# Reshaping a minibinder against a SnoaL-like protein

The starting design was a helical minibinder of 66 residues, with its second and third helices resting against a SnoaL-like domain-containing protein from Actinomycetes. A structure prediction model supplied every structure and outcome here; nothing was measured.

Target: MADTADLARNYLSHLTNREWDAWSALLHPDVIYTTPQSRERRRGREAFLRFNQEYPGDWQLTEKWVLGDTDRAVIWFAWTVGDDCGDAQSFLSFDDSGRITEITEFWPEPYDDPDRATPATERF

Starting binder: ESFVEAAKKLKELLKEAKDNPKEKKDILFSLKDIFEAFWEFIEENEDDDEEVEEMLELQKEILKAF

In silico complex, binder last:
């Protein structure tokens, strides 16, 4: 199995480069994406793919650091959209085949755009 | 019992972990669990602004510590 840190770096790289086929191939079909600060959860690879494809703006993500172990990794990255910027942390869980089964993501600023939820978004 | 106090303790441990990636990772996942539990605990109470602001500041400080 590939190193989870390397898998996490590939995840971030494919995402920021809009390499959707390669990016989605890293995801388990039933992947769960959770943003606790907005109390939102999305279930399924297609829903998560659509969420990112429809996210507005010319956003770019840059790795600051990655830490991984056997079945989990943490990504700290910077994001930019035009003149705006910030940081975020993504916590990834992997199954035995190396596919991502869960992503929990935090932004240090308030998540203040809940109306960008897609139809597949669940509130908890 | 305070999520904020638990996060503060883990933040201090994270700073002391320095060049130990395994320890950093374990601490970061503990912080993830605390943050997730906090946000699930927060109800639709508008009067919790001070605790919410403190937690957001802690999350920002933890990101900036790296």
């Amino acid at each position: 199995m590939a190193d989870t840190a390397d898998l996490a770096r590939n995840y971030l790289s494919h995402l920021t480069n809009r390499e959707w086929d390669a990016w989605s191939a890293l995801l388990h079909p039933d992947v769960i994406y959770t943003t606790p600060q907005s109390r939102e959860r999305r279930r399924g690879r297609e829903a998560f793919l659509r969420f990112n494809q429809e996210y507005p703006g010319d956003w770019q993500l840059t790795e600051k650091w990655v830490l991984g172990d056997t079945d989990r990794a943490v990504i700290w990255f910077a994001w930019t959209v035009g003149d705006d910027c910030g940081d975020a942390q993504s916590f990834l869980s992997f199954d035995d085949s190396g596919r991502i089964t869960e992503i929990t993501e935090f932004w240090p600023e308030p998540y203040d755009d809940p109306d960008r939820a897609t139809p597949a978004t669940e509130r908890f | 019992e305070s999520f904020v106090e638990a996060a503060k303790k883990l933040k201090e441990l994270l700073k002391e972990a320095k060049d130990n990636p395994k320890e950093k990772k374990d601490i970061l996942f503990s912080l993830k669990d605390i943050f997730e539990a906090f946000w699930e605990f927060i109800e639709e109470n508008e009067d919790d602004d001070e605790e919410v602001e403190e937690m957001l500041e802690l999350q920002k400080e933890i990101l900036k510590a790296f």

Along binder helix 2, L28, F29, K32 and F35 lay across the target's strands, around V74, F91 and F106, while binder W39 reached the target's P36, Q37 and F106. Helix 3 met the target's W76, Q89 and P108. Each candidate was compared with its parent, the best design up to that point.

## F29->L + E40->Q + F66->L

Binder F29 rested on the target's R72, A73, V74 and F91, E40 formed a salt bridge with target R41, and F66 touched target W65. This candidate was far inferior by the score, and the model could not place it reliably. Shrinking both aromatic side chains while removing a charge may have cost too much contact.

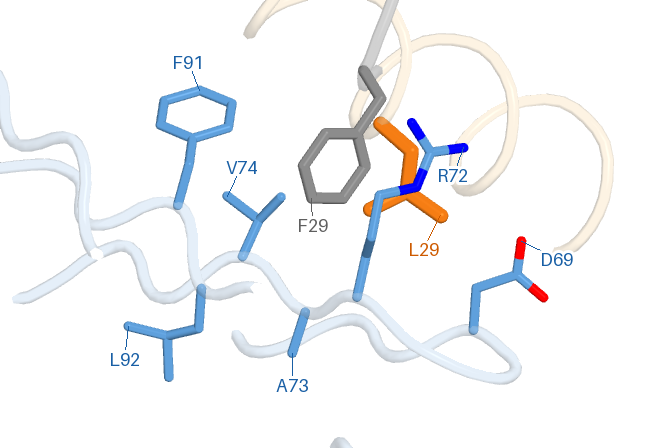
F29->L near target R72, V74 and F91, with the old side chain gray, the new one orange and target residues blue. The close-ups each come from a single predicted structure, whose polar contacts are dashed; the discussion ignores those that don't recur across predictions.

## K25->E + E40->R + L63->Y

Binder K25 paired with target D69, E40 paired with target R41, and L63 sat against target W76 and Q89. The score fell far below the parent's, with no dependable pose. Both charge reversals could have turned attraction into repulsion, though the bulkier tyrosine may also have contributed.

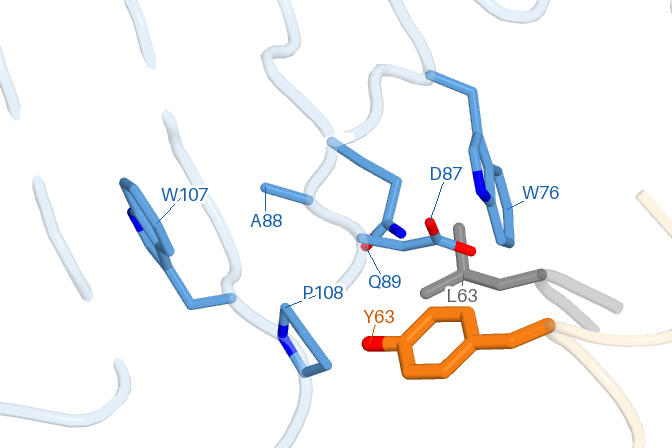
L63->Y beside target W76, Q89 and P108.

## K25->V + E57->Q

Besides its salt bridge to target D69, binder K25 lay close to the like-charged target R72. E57, in helix 3, had no lasting contact. The candidate was superior by the score and became the parent. Valine nestled against the target's L67, G68, D69 and R72, while Q57 stayed clear. A compact, neutral side chain probably suited this patch of mixed charge, although it was not tested alone.

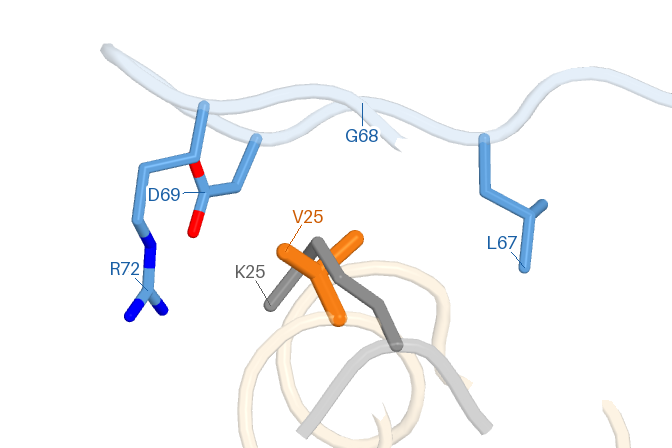
K25->V among target L67, G68, D69 and R72.

## A6->K + E40->D + L63->M

Binder A6, in helix 1, was away from the interface. E40 now only grazed target R39, and L63 lay on target K64, W65 and W76. By the score this combination was superior, and it was carried forward. D40 formed a salt bridge with target R39. M63 touched target W76 and Q89 and made a backbone hydrogen bond to W65, while K6 remained apart. The shorter acid, the flexible methionine or both may have fitted better.

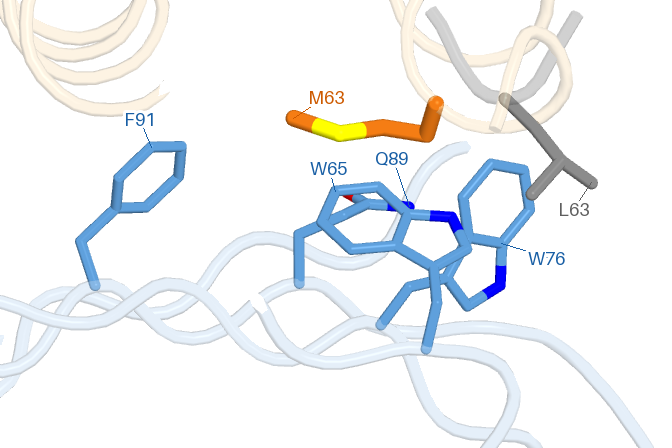
L63->M near target W65, W76 and Q89, with the old binder overlaid on the new pose.

## V25->I + Q57->G

Binder V25 covered the target's L67 to D69 stretch and R72, while Q57 had no steady partner. The pair proved inferior by the score. Isoleucine kept valine's contacts, but binder K22 lost touch with target D69. The extra bulk may have shifted the helix, or glycine, a poor helix former, may have loosened helix 3.

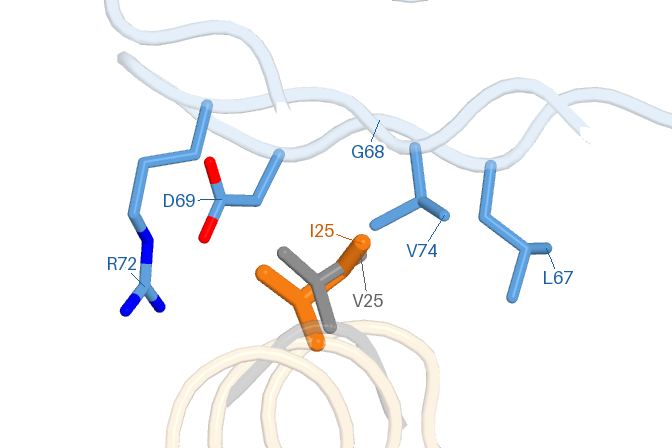
V25->I near target L67, D69 and R72.

## E54->D

Binder E54, in helix 3, made no regular contact with the target. The score was essentially unchanged, and the parent stayed. Aspartate found no partner either, as might be expected when one acid replaces another outside the interface.

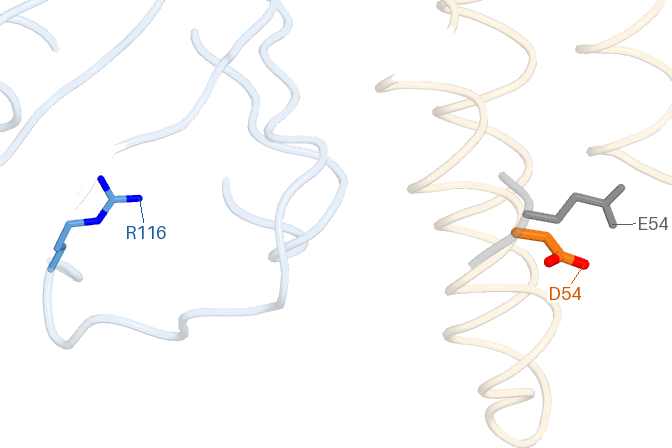
E54->D with target R116.

## F29->W + K60->W

Binder F29 lay on target R72, V74 and F91, and K60 leaned on target P108. The result was inferior by the score. W29 additionally reached target L92, while W60 spread over target W76 and P108 to P110 and hydrogen-bonded to D87. Yet binder K32, E36 and L56 lost contact with target F106, P36 and P108, respectively. The large rings may have gained surface by displacing their neighbours.

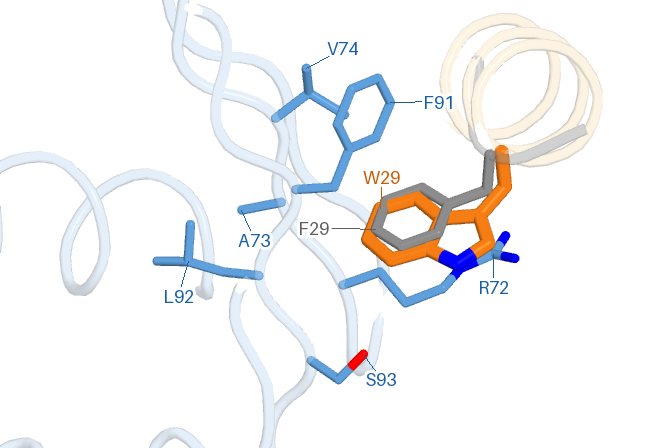
F29->W beside target R72, V74, F91 and L92.

## E43->D

Binder E43, in helix 2, rested against target R39. This candidate was about level with the parent by the score and was not kept. Aspartate added a salt bridge to that arginine, perhaps of little value because binder D40 already paired with it.

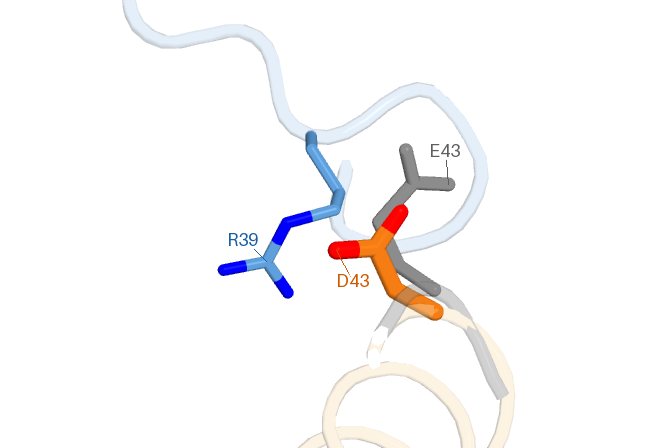
E43->D next to target R39.

## F29->L + K32->E

Binder F29 sat on target R72, V74 and F91, and K32 stretched across target F91, T104 and F106. The score marked this candidate as far inferior, and its placement was uncertain. Leucine offered less surface than the ring, and glutamate may have put an unwelcome charge near the target's aromatic residues and E102.

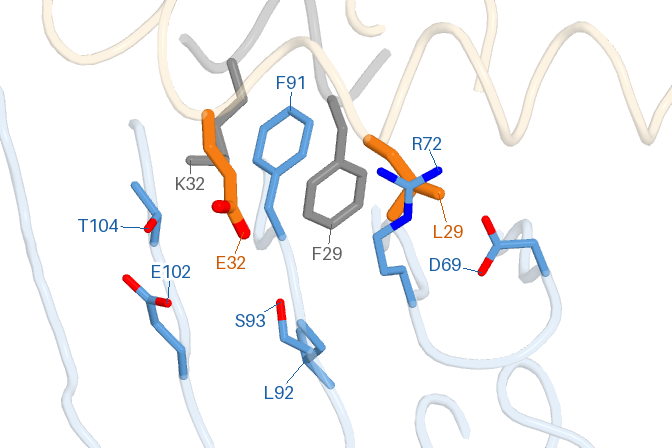
F29->L + K32->E near target R72, F91, E102 and T104, overlaid on the parent's pose.

## F35->Y + Q59->R

Binder F35 touched target F106, while Q59 only brushed target Q89 and F106. Together the mutations were inferior by the score. Y35 kept its contact, and R59 hydrogen-bonded to the target backbone at D87 and F106. However, binder L56 and K60 both left target P108, suggesting that the long arginine may have nudged helix 3 off that loop.

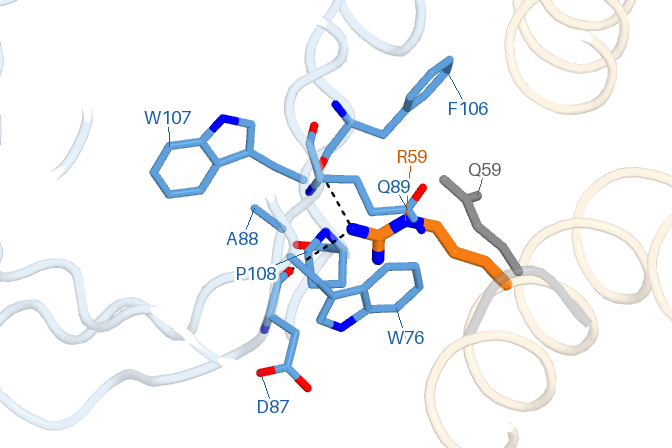
Q59->R near target D87, Q89, F106 and P108.

## L28->D + K60->E

Binder L28 lay against target W65 and V74, and K60 against target P108. The candidate came out far inferior by the score, without a trustworthy pose. Aspartate would have brought a charge onto a hydrophobic patch, and glutamate would have approached the acidic target E109. Either could have been costly.

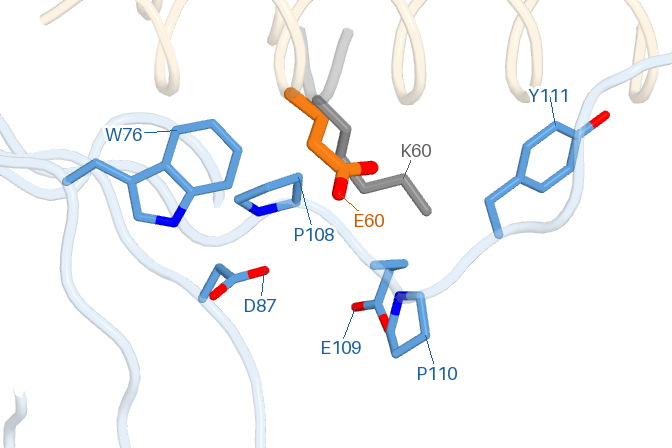
K60->E near target D87, P108 and E109, overlaid on the parent's pose.

## F66->A

Binder F66, the final residue, touched target W65 and L67. This single mutation was superior by the score and gave the next parent. Alanine kept only the W65 contact, while binder L56 gained one with target P110. Removing the terminal ring may have let helix 3 settle more comfortably.

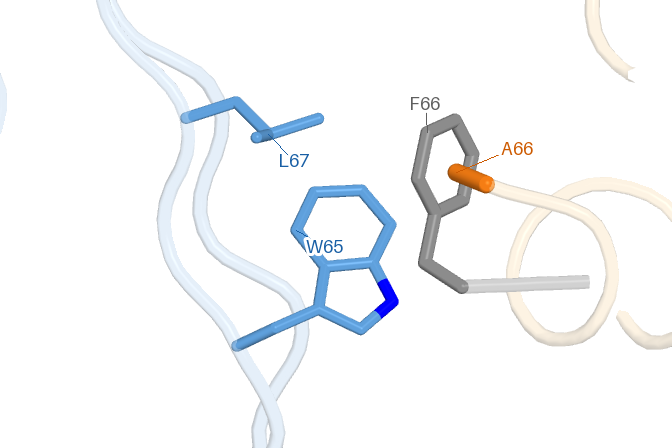
F66->A beside target W65 and L67.

## F29->P + E36->R

Binder F29 covered target R72, V74 and F91, and E36 touched target P36 and T104. The score was far inferior, and no convincing complex emerged. Proline both removed the ring and probably distorted helix 2, though the charge reversal could have added to the damage.

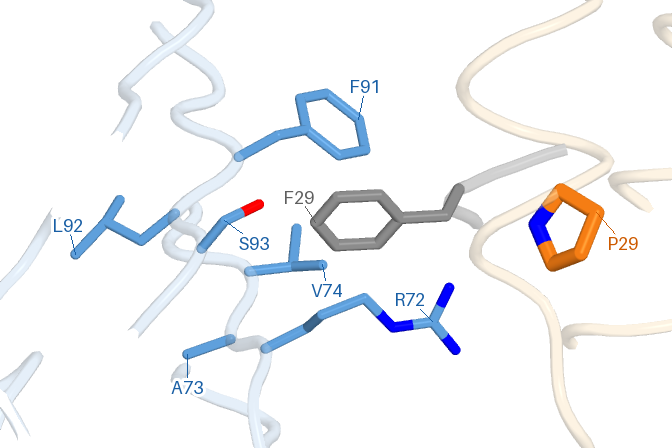
F29->P near target R72, V74 and F91, overlaid on the parent's pose.

## V25->I + M63->R

Binder V25 sat against the target's L67 to D69 stretch and R72, while M63 lay among target W65, W76, Q89 and F91. Against the parent, this was far inferior by the score. I25 retained valine's contacts. R63 gained a salt bridge to target D87 but approached the positive target K64 and stopped packing against W65, Q89 and F91. Binder Q59 also lost its hydrogen bond to target Q89. The new charge pair apparently did not repay the lost packing.

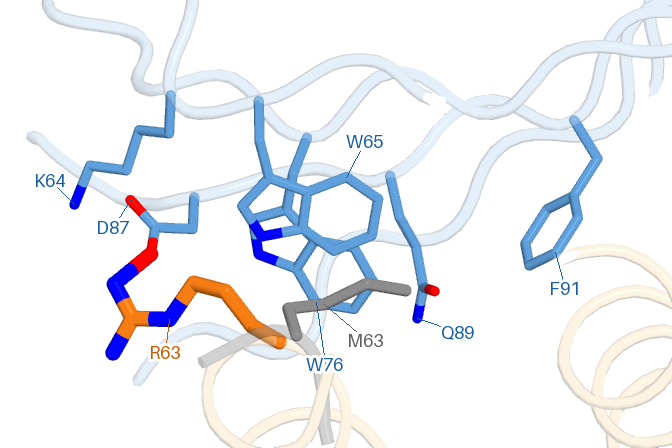
M63->R among target K64, W65, W76, D87 and F91.

## L28->F + D40->E

Binder L28 touched target W65 and V74, and D40 paired with target R39. By the score, the candidate was inferior. F28 also reached target L67, but E40 gave up the salt bridge and merely skimmed target F124. Although binder E43 took over the pairing with R39, the shorter acid may have been better placed, or the new ring too bulky.

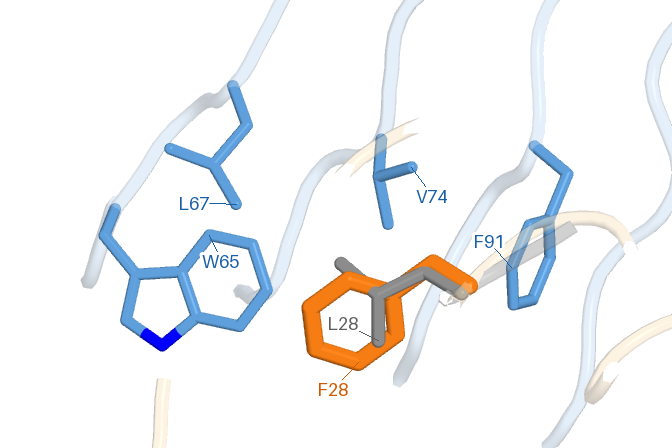
L28->F near target W65, L67 and V74.

## K32->Y + Q59->Y

Binder K32 spanned target F91, T104 and F106, and Q59 hydrogen-bonded to target Q89. The tyrosine pair was far inferior by the score. Both new residues kept those partners, but binder E36 lost target P36 and T104, and binder W39 lost P36 too. The rigid rings may have propped helix 2 away from the surface.

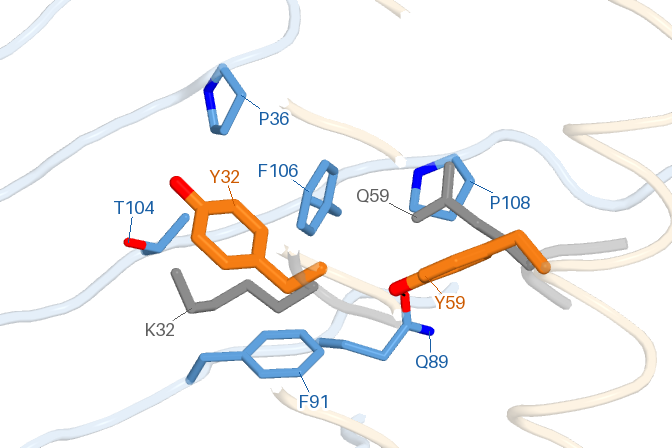
K32->Y + Q59->Y near target P36, Q89, F91 and F106.

## M55->I + L58->I + M63->R

Binder M55 and L58, in helix 3, had no stable target contacts, while M63 occupied its site among target W65, W76, Q89 and F91. This candidate scored as inferior. Neither isoleucine engaged the target. R63 again traded packing for a salt bridge to target D87, close to target K64, and binder K60 lost its pairing with target E109. The repeat suggested that arginine suited this aromatic site poorly.

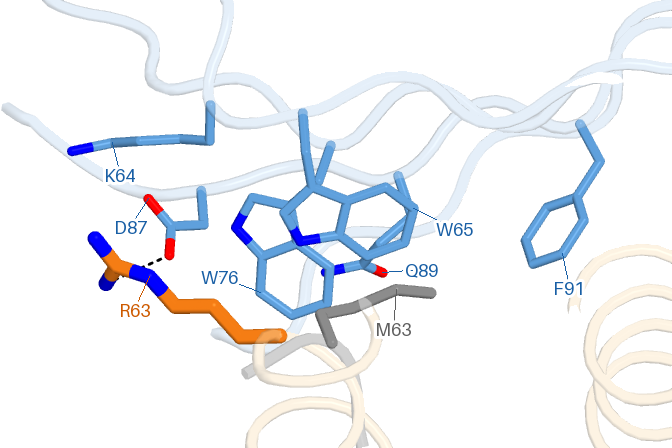
M63->R with target K64, W76, D87 and Q89.

## F35->Y + E43->A

Binder F35 rested on target F106, and E43 on target R39. The candidate was superior by the score and replaced the parent. Both new residues kept the same partners, while binder K32 lost target F106 and E36 lost target P36. These contacts did not explain the gain. Alanine may have steadied the helix, but neither mutation was isolated.

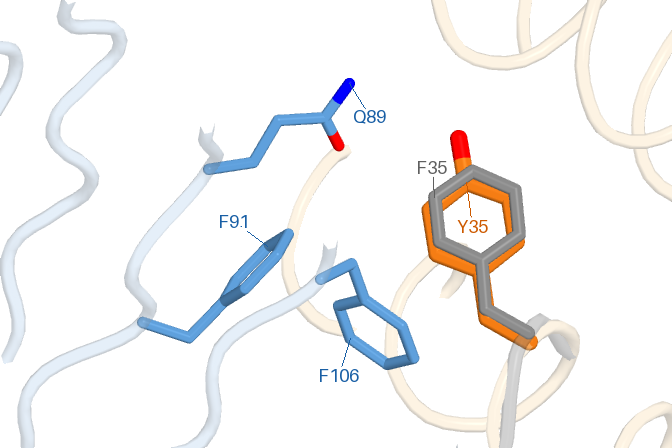
F35->Y beside target Q89, F91 and F106.

## The resulting design

The best design carried A6->K + K25->V + F35->Y + E40->D + E43->A + E57->Q + L63->M + F66->A. It was far superior to the start by the score, with a confidently predicted interface.

Final binder: ESFVEKAKKLKELLKEAKDNPKEKVDILFSLKDIYEAFWDFIAENEDDDEEVEEMLQLQKEIMKAA

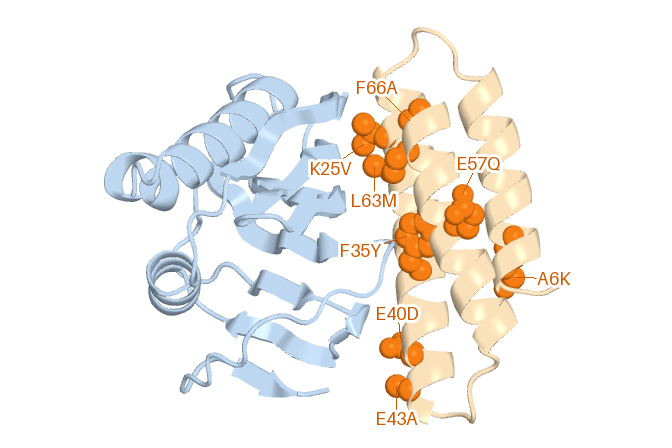
The whole final complex, with the target pale blue, the binder pale orange and side chains that differ from the start as orange spheres.

## What this target wants from a binder

The predictions favored close, modestly sized packing along helix 2: valine at binder position 25 against the target's L67 to D69 stretch, leucine at 28 on W65 and V74, and phenylalanine at 29 on R72, V74 and F91. They also favored a flexible lysine at 32 over target F91 and T104, and aromatic rings at 35 and 39 against target F106, although W39 was never varied. At the edges, binder D26 and D40 paired with target R72 and R39, while alanine sufficed at 43.

On helix 3, the favored arrangement had binder Q59 hydrogen-bonding to target Q89, K60 beside target P108 and E109, and an uncharged methionine at 63 against target W65 and W76. A small residue at binder position 66 was the only improvement shown by a single mutation.

Most other mutations came in groups, so the warnings were less certain. The predictions argued against replacing binder F29, putting acids at 28, 32 or 60, placing arginine at 63, and introducing proline or glycine into the helices. They also disfavored larger side chains whose new contacts came at the expense of their neighbours.